Client: My target is a bacterial cyclase, or possibly one domain of it: MVRESPFGDSRGSKTKKEINVITLIARHQVADWDKWFAVYEEQRGQLAGMGVTGEAALRSTTDGNDVVVRHEFDSLEAAEEFIKQTENPEMAEALRAGGVDPDTLTMELFHCH

My starting binder is this nanobody: EVQLQASGGGLVQAGGSLRLSCAASRSVGLFEAMGWYRQAPGKQRELVASIRRFDRTNYPDSVKGRFAISRDNAENTVYLQMNSLKPEDTAVYYCNTELHGGREFWGQGTQVTVSS

Modelled complex:
């Protein structure tokens, strides 16, 4: 059975880029995992409206306050637009209020292959 | 790939002001930091301003209070506002970016000349 891949056209159609999926890896410390995750859980259903096509919250197995959030996008442009929306000073205050230490936040974009 | 285009240099009288621009080919939110450096003839390149996420800035004492770095995320551009310029500020100015893991990218320089 041939399944259609979200990373490209698996049915033999040719595009310039076989994989357009972009993964954002955002990593930060939180003050309290349970409190942070409760907020994340409430908000995760709204990520599709921001262009996010897949997501996960990851907790370090060696430091339970070390968190990675994985967001996926259909294009680099969508991912960069998401980042621009989250980079304002109001977001820094919101992160602190939610228990995220904004001084520990890193973001990287990867092509998914 | 990251490309940086610095501009805005020129000749200015002491006490004057100048604004440098550094346009990035990628979203500035991808960078851990962006900065401005300068190099005068016969001297090592030195940091004059850096900006990190959420507009955290850093300046050496030689320019603190006179220079201000800022960014415009919509335009993927970082600025250096230089006020109260002195002949000692004469140098080639370079912008750079730093990615996660410490890798750096540099723009070409723009000459700033401050006359008395």
């Amino acid at each position: 059975m041939v399944r259609e891949s979200p990373f490209g056209d698996s049915r033999g159609s040719k595009t310039k880029k076989e994989i357009n999926v972009i993964t954002l890896i955002a990593r930060h410390q939180v003050a309290d995992w349970d409190k942070w995750f409760a907020v994340y859980e409430e908000q995760r259903g709204q990520l599709a409206g921001m262009g996010v096509t897949g997501e996960a919250a990851l907790r370090s197995t060696t430091d339970g306050n070390d968190v990675v959030v994985r967001h996926e996008f259909d294009s680099l442009e969508a991912a960069e637009e998401f980042i621009k929306q989250t980079e304002n000073p109001e977001m820094a205050e919101a992160l602190r209020a939610g228990g995220v230490d904004p001084d520990t936040l890193t973001m990287e974009l990867f092509h998914c292959h | 790939e990251v490309q940086l285009q610095a501009s805005g240099g020129g000749l200015v009288q002491a006490g004057g002001s100048l604004r440098l621009s550094c346009a990035a080919s990628r979203s500035v939110g991808l960078f851990e930091a962006m900065g401005w450096y300068r190099q005068a003839p016969g001297k090592q390149r030195e940091l004059v301003a850096s900006i990190r996420r959420f507009d955290r800035t850093n300046y050496p004492d030689s320019v603190k209070g006179r220079f201000a770095i800022s960014r415009d995320n919509a335009e993927n551009t970082v600025y250096l506002q230089m006020n109260s310029l002195k002949p000692e500020d004469t140098a080639v100015y370079y912008c750079n970016t730093e990615l996660h893991g410490g890798r750096e990218f540099w723009g070409q320089g723009t000459q700033v000349t401050v006359s008395s």

How does it sit?

Consultant: All structures and binding effects here come from computational prediction, not from laboratory measurement. Numbering is sequential along each chain.

In CDR1, binder R26 forms a salt bridge with target E80 and rests against L76. Binder S27, L30 and E32 touch target E80, L109 and T106, respectively. In CDR2, F54 nestles among target A92, L95, P102 and L105, while R56 pairs with target D103. Binder R53 and framework R71 both pair with target E87, and H100 in CDR3 lies against target E108.

This design is our first template. Each step is compared with the current template, and any variant predicted to be better replaces it.

Client: If I try S27Q, what outcome would you anticipate?

Consultant: A predicted improvement. Serine only touches target E80, whereas glutamine also reaches I83 and K84 on the same helix, and a backbone hydrogen bond to E80 appears. The longer side chain probably seats CDR1 more fully against that helix. S27Q joins the template.

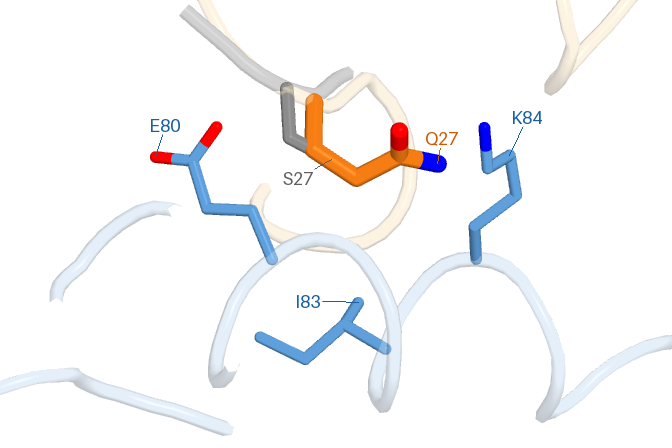
S27Q beside target E80, I83 and K84, with the old side chain gray, the new one orange and target residues blue. Only one of the repeated predictions is pictured each time, with dashes for its possible hydrogen bonds; some don't hold up in repeat predictions, and the text doesn't count them.

Client: How does R26D+R53I alter the interaction?

Consultant: It is greatly diminished in the prediction, with no reliable binding arrangement. In the template, R26 pairs with target E80, and R53 hydrogen-bonds to the backbone of target L105 while lying against L105 and M107. Aspartate could repel E80, and isoleucine's side chain cannot donate a hydrogen bond. Either substitution could be responsible.

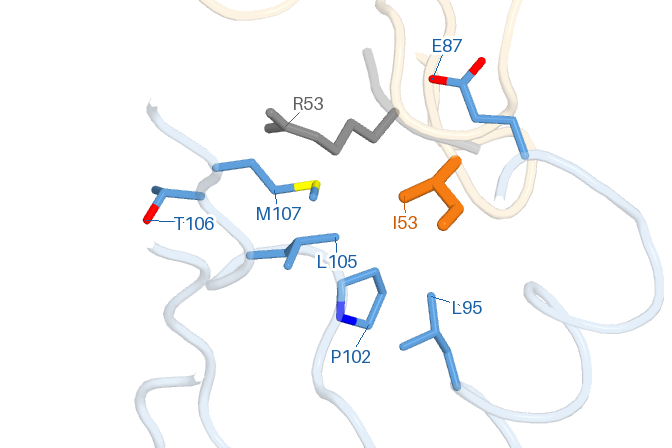
R53I with target E87, L105 and M107 among the surrounding residues.

Client: Is R53W predicted to gain or lose affinity against the template?

Consultant: It loses a great deal of predicted affinity, and the binder has no convincing placement. Tryptophan offers ample surface for target L105 and M107, but its rigid, uncharged ring probably cannot reproduce arginine's reach to the L105 backbone.

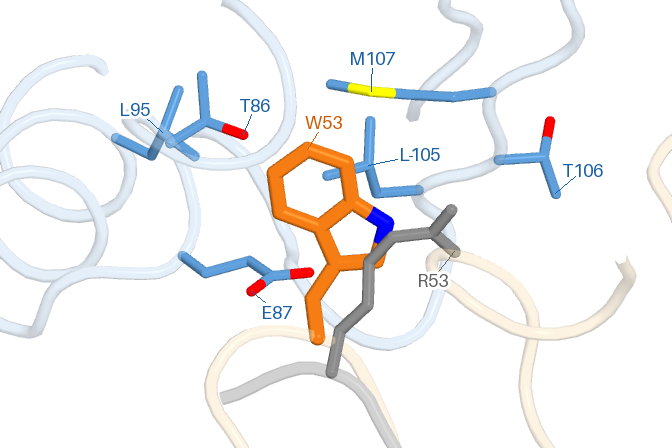
R53W near target E87, L105 and M107.

Client: What is the expected outcome of R53A?

Consultant: Binding is predicted to be much weaker, again without a dependable pose. Alanine is too short to supply arginine's hydrogen bond or its packing on target L105 and M107. Since both small and bulky replacements fare badly, crowding alone is an unlikely explanation. We keep R53.

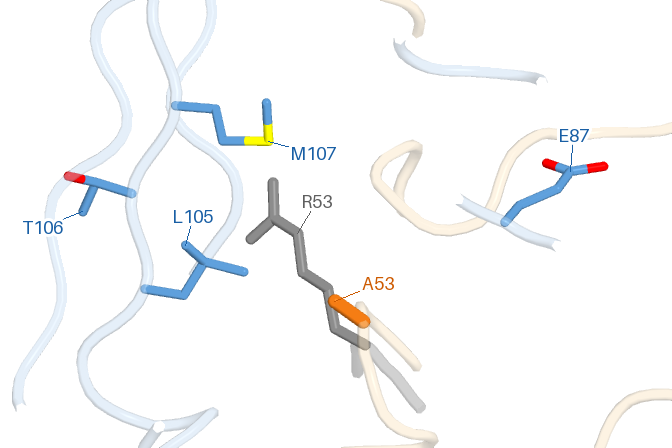
R53A alongside target E87, L105, T106 and M107.

Client: Is the binder improved by E32K+E98Q?

Consultant: The prediction suggests so. Binder position 32 gives up its contact with target T106, and position 98, in CDR3, has no stable target contact before or after. Elsewhere, binder R53 trades its bond to the L105 backbone for bonds to target T86 and the I83 backbone. Binder R56 gains contact with target P102, while Q27 loses its bond to E80 and its contact with I83.

Removing negative charge may suit this acidic surface, though neither substitution can take the credit alone. Both enter the template.

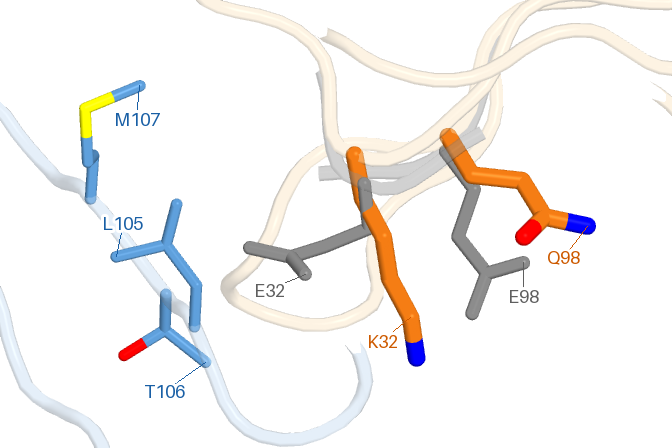
E32K+E98Q, shown with target L105, T106 and M107.

Client: What would you anticipate from G29D+R53M?

Consultant: A steep predicted decline, with no trustworthy pose. G29 in CDR1 only grazes target I83, E87 and M107, so aspartate might crowd that spot or repel E87. Methionine could mimic R53's packing on target E87 and M107, but not its hydrogen bonds to I83 and T86. The two effects cannot be separated.

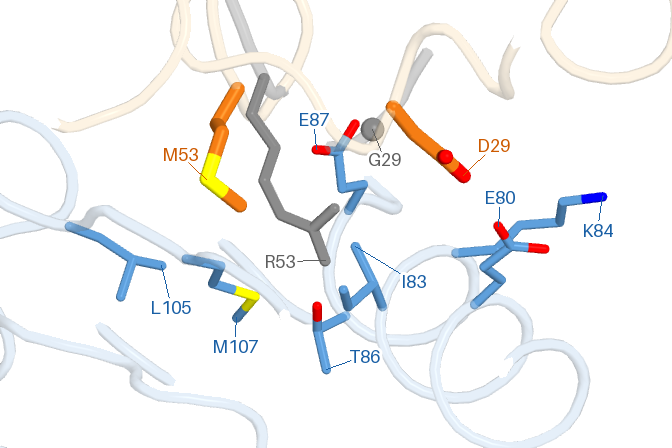
G29D+R53M near target I83, T86, E87 and M107.

Client: What does R26F+G101Y do to the interaction?

Consultant: It is sharply diminished in the model, which cannot place the binder with confidence. Phenylalanine cannot replace R26's salt bridge to target E80. Tyrosine adds a large ring in CDR3, where glycine just brushes target E108. Lost charge, added bulk or both could be the cause.

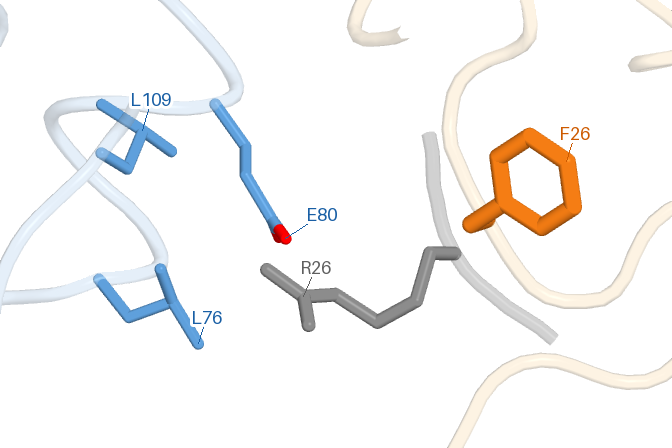
R26F next to target L76, E80 and L109.

Client: Would R53E+G101M be expected to gain or lose affinity?

Consultant: It is predicted to lose heavily, and no clear pose emerges. Glutamate reverses the charge beside target E87 and cannot donate arginine's hydrogen bonds to I83 and T86. That is a plausible cause, although methionine in place of the small G101, near target E108, may contribute.

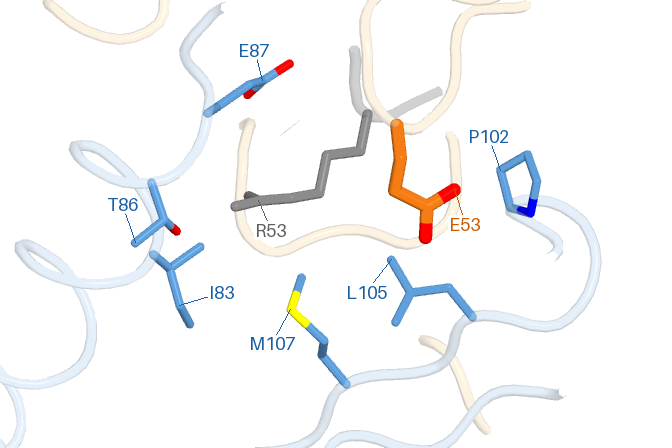
R53E laid onto the earlier design's pose, with target I83, T86, E87 and M107.

Client: What should I expect of R26N+F54Y?

Consultant: Far poorer predicted binding, with the placement left uncertain. Asparagine removes the salt bridge to target E80. Binder F54 lies against target E87, A92 and L95, with a backbone hydrogen bond to E87. Tyrosine's hydroxyl might be awkward in that partly nonpolar site, but this pair cannot show how F54Y behaves alone.

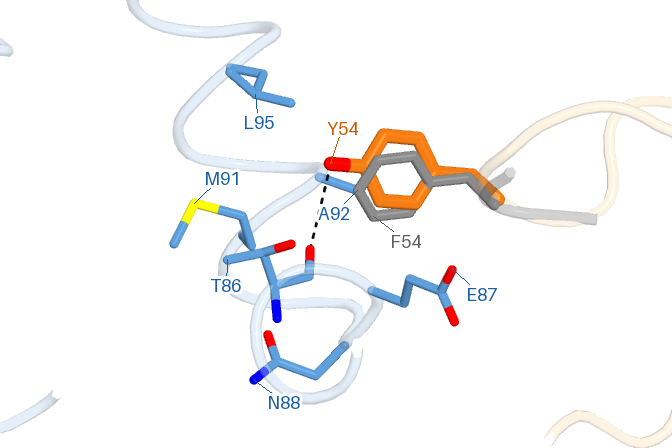
F54Y among target residues including E87, A92 and L95.

Client: Does G101P improve the binder?

Consultant: It appears so in the prediction. Glycine's faint contact with target E108 disappears, and proline makes no lasting contact of its own. Elsewhere, binder Q27 regains its backbone bond to target E80, L30 meets target M107, and K32 bonds to the backbone of target D103. Binder R53 leaves I83 and T86, and now forms a salt bridge with E87 and a bond to the L105 backbone.

Proline restricts backbone motion, so it may help indirectly by shaping CDR3. G101P is carried forward.

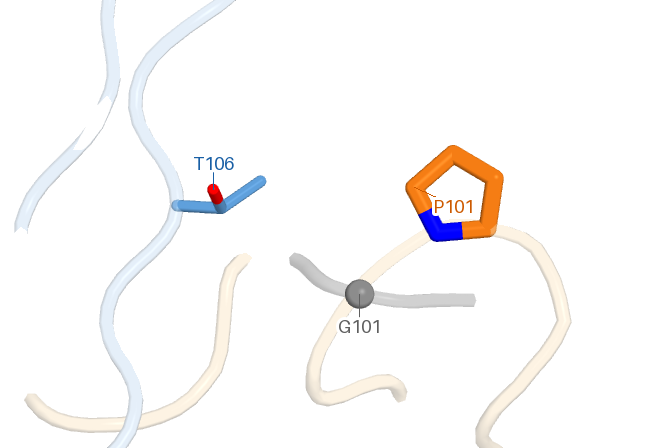
G101P near target T106, with the old binder laid onto the new pose.

Client: If I make R52K, what would you anticipate?

Consultant: Essentially no change in predicted binding. R52 in CDR2 forms a salt bridge with target D103, and lysine preserves it. A positive charge on a long side chain seems sufficient here. The template keeps R52.

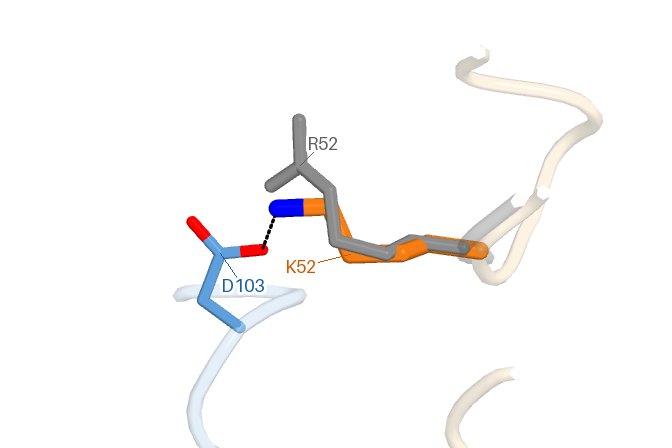
R52K beside target D103.

Client: How does R53Q affect the interaction?

Consultant: It is severely diminished in the prediction, and no credible pose remains. Glutamine can donate hydrogen bonds, but it is shorter and neutral. Arginine pairs with target E87 while also bonding to and lying against L105. Taken with tryptophan and alanine, this suggests the site needs reach, charge and hydrogen bonding together.

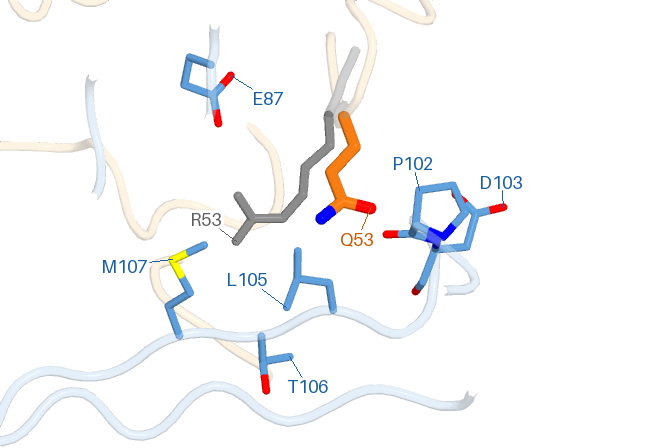
R53Q laid onto the earlier design's pose, with target E87, L105 and M107.

Client: Does K32G gain or lose predicted affinity?

Consultant: It loses much of its predicted affinity. Lysine's bond to the backbone of target D103 goes, and glycine makes no consistent contact. Binder F31 now touches target I83 and L109 and bonds backbone to backbone with M107. However, binder Q27 loses its E80 bond and K84 contact, and L30 leaves M107. Glycine may loosen CDR1 and let it settle differently, with new contacts that do not compensate.

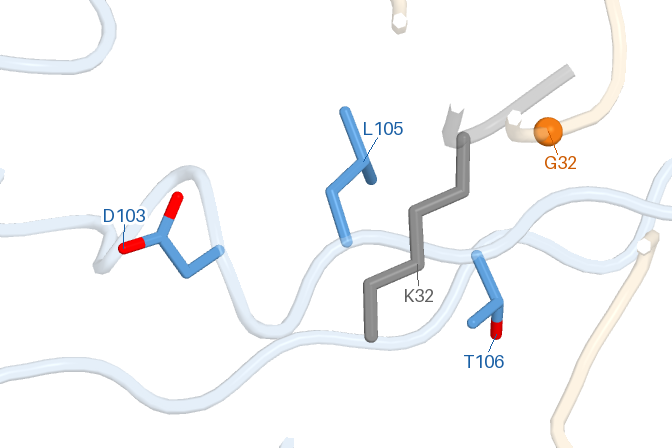
K32G near target D103, L105 and T106.

Client: What is the likely result of P101I?

Consultant: A large drop in predicted binding. Neither residue holds a steady contact with the target. Binder L99 loses its packing on target E108, while framework N73 gains a hydrogen bond to target E87. These shifts hardly explain so large a drop. Since glycine is tolerated and proline preferred, isoleucine's branched bulk may distort CDR3.

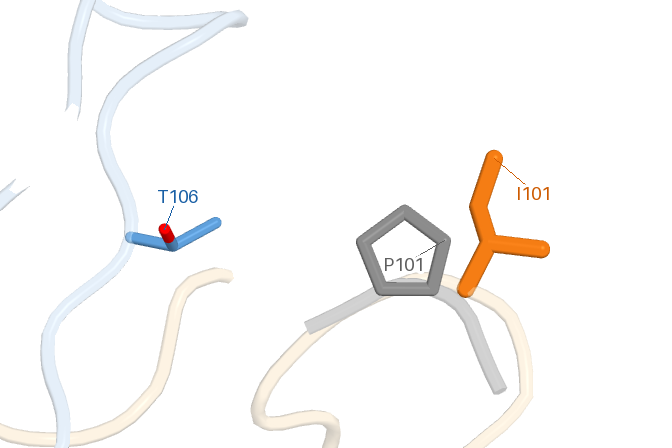
P101I in the vicinity of target T106.

Client: Is R56Y an improvement?

Consultant: It appears not; predicted binding worsens. Binder R56 rests on target P102 and forms a salt bridge with D103, whereas tyrosine only skims target R96 and P102. The neutral ring seems to replace neither the charge pairing nor the packing.

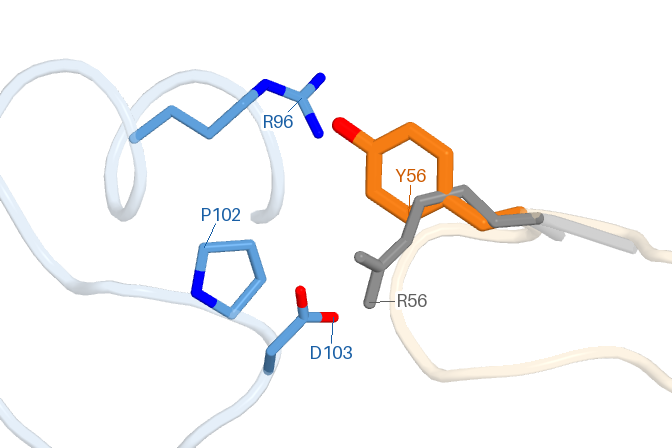
R56Y beside target R96, P102 and D103.

Client: What would you anticipate from R26N on its own?

Consultant: A large predicted decline. Arginine both lies against target E80 and pairs with its charge, while the short, neutral asparagine scarcely reaches it. This isolates the importance of R26, and suggests its loss could account for much of the damage in the earlier pairs that replace it.

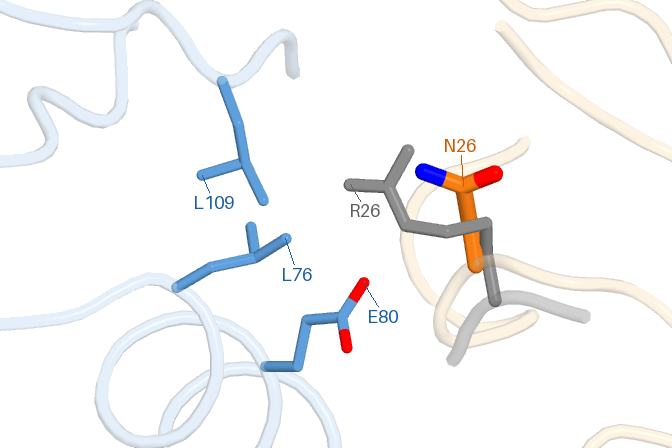
R26N with target L76, E80 and L109.

Client: How does H100Y change the interaction?

Consultant: It is diminished in the prediction. Histidine and tyrosine both rest against target T106, so the contacts do not explain the difference. The larger ring may simply fit less well. H100 stays.

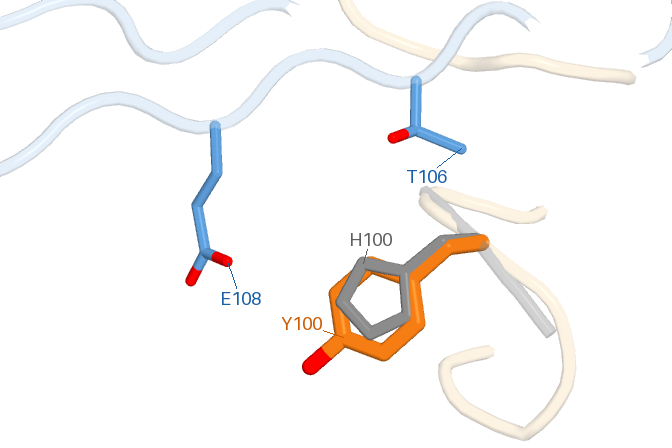
H100Y next to target T106 and E108.

Client: Which design comes out best overall?

Consultant: The template carrying S27Q+E32K+E98Q+G101P. It is predicted to bind far better than the starting design, with a confidently modelled interface.

Its sequence is: EVQLQASGGGLVQAGGSLRLSCAASRQVGLFKAMGWYRQAPGKQRELVASIRRFDRTNYPDSVKGRFAISRDNAENTVYLQMNSLKPEDTAVYYCNTQLHPGREFWGQGTQVTVSS

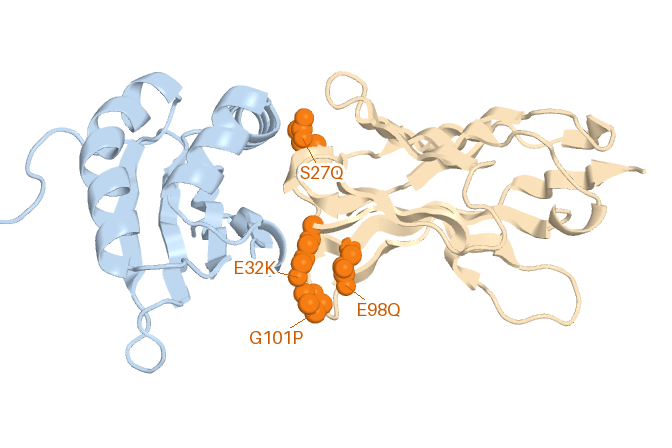
The whole final complex, with the target pale blue, the binder pale orange and side chains that differ from the start as orange spheres.

Client: So what does this target want from a binder?

Consultant: The predictions favor long, positive side chains facing its acidic residues. Binder R26 pairs with target E80, R53 and R71 with E87, R52 and R56 with D103, and R103 with E108. Positions 26 and 53 look especially dependent on arginine, while 52 also accepts lysine. Binder K32 adds a bond to the target backbone at D103.

Between these charges, the models favor close packing: binder Q27 on target E80 and K84, L30 on M107 and L109, F54 on A92, L95 and P102, L99 on E108, and H100 on T106. Binder R71, R103, L30, L99 and F54 are never changed alone, so their roles rest on modelled contacts. Proline is preferred at binder position 101, probably for loop shape.

The predictions argue against neutral or acidic replacements at binder positions 26 and 53, glycine at 32, tyrosine at 56 or 100, and isoleucine at 101.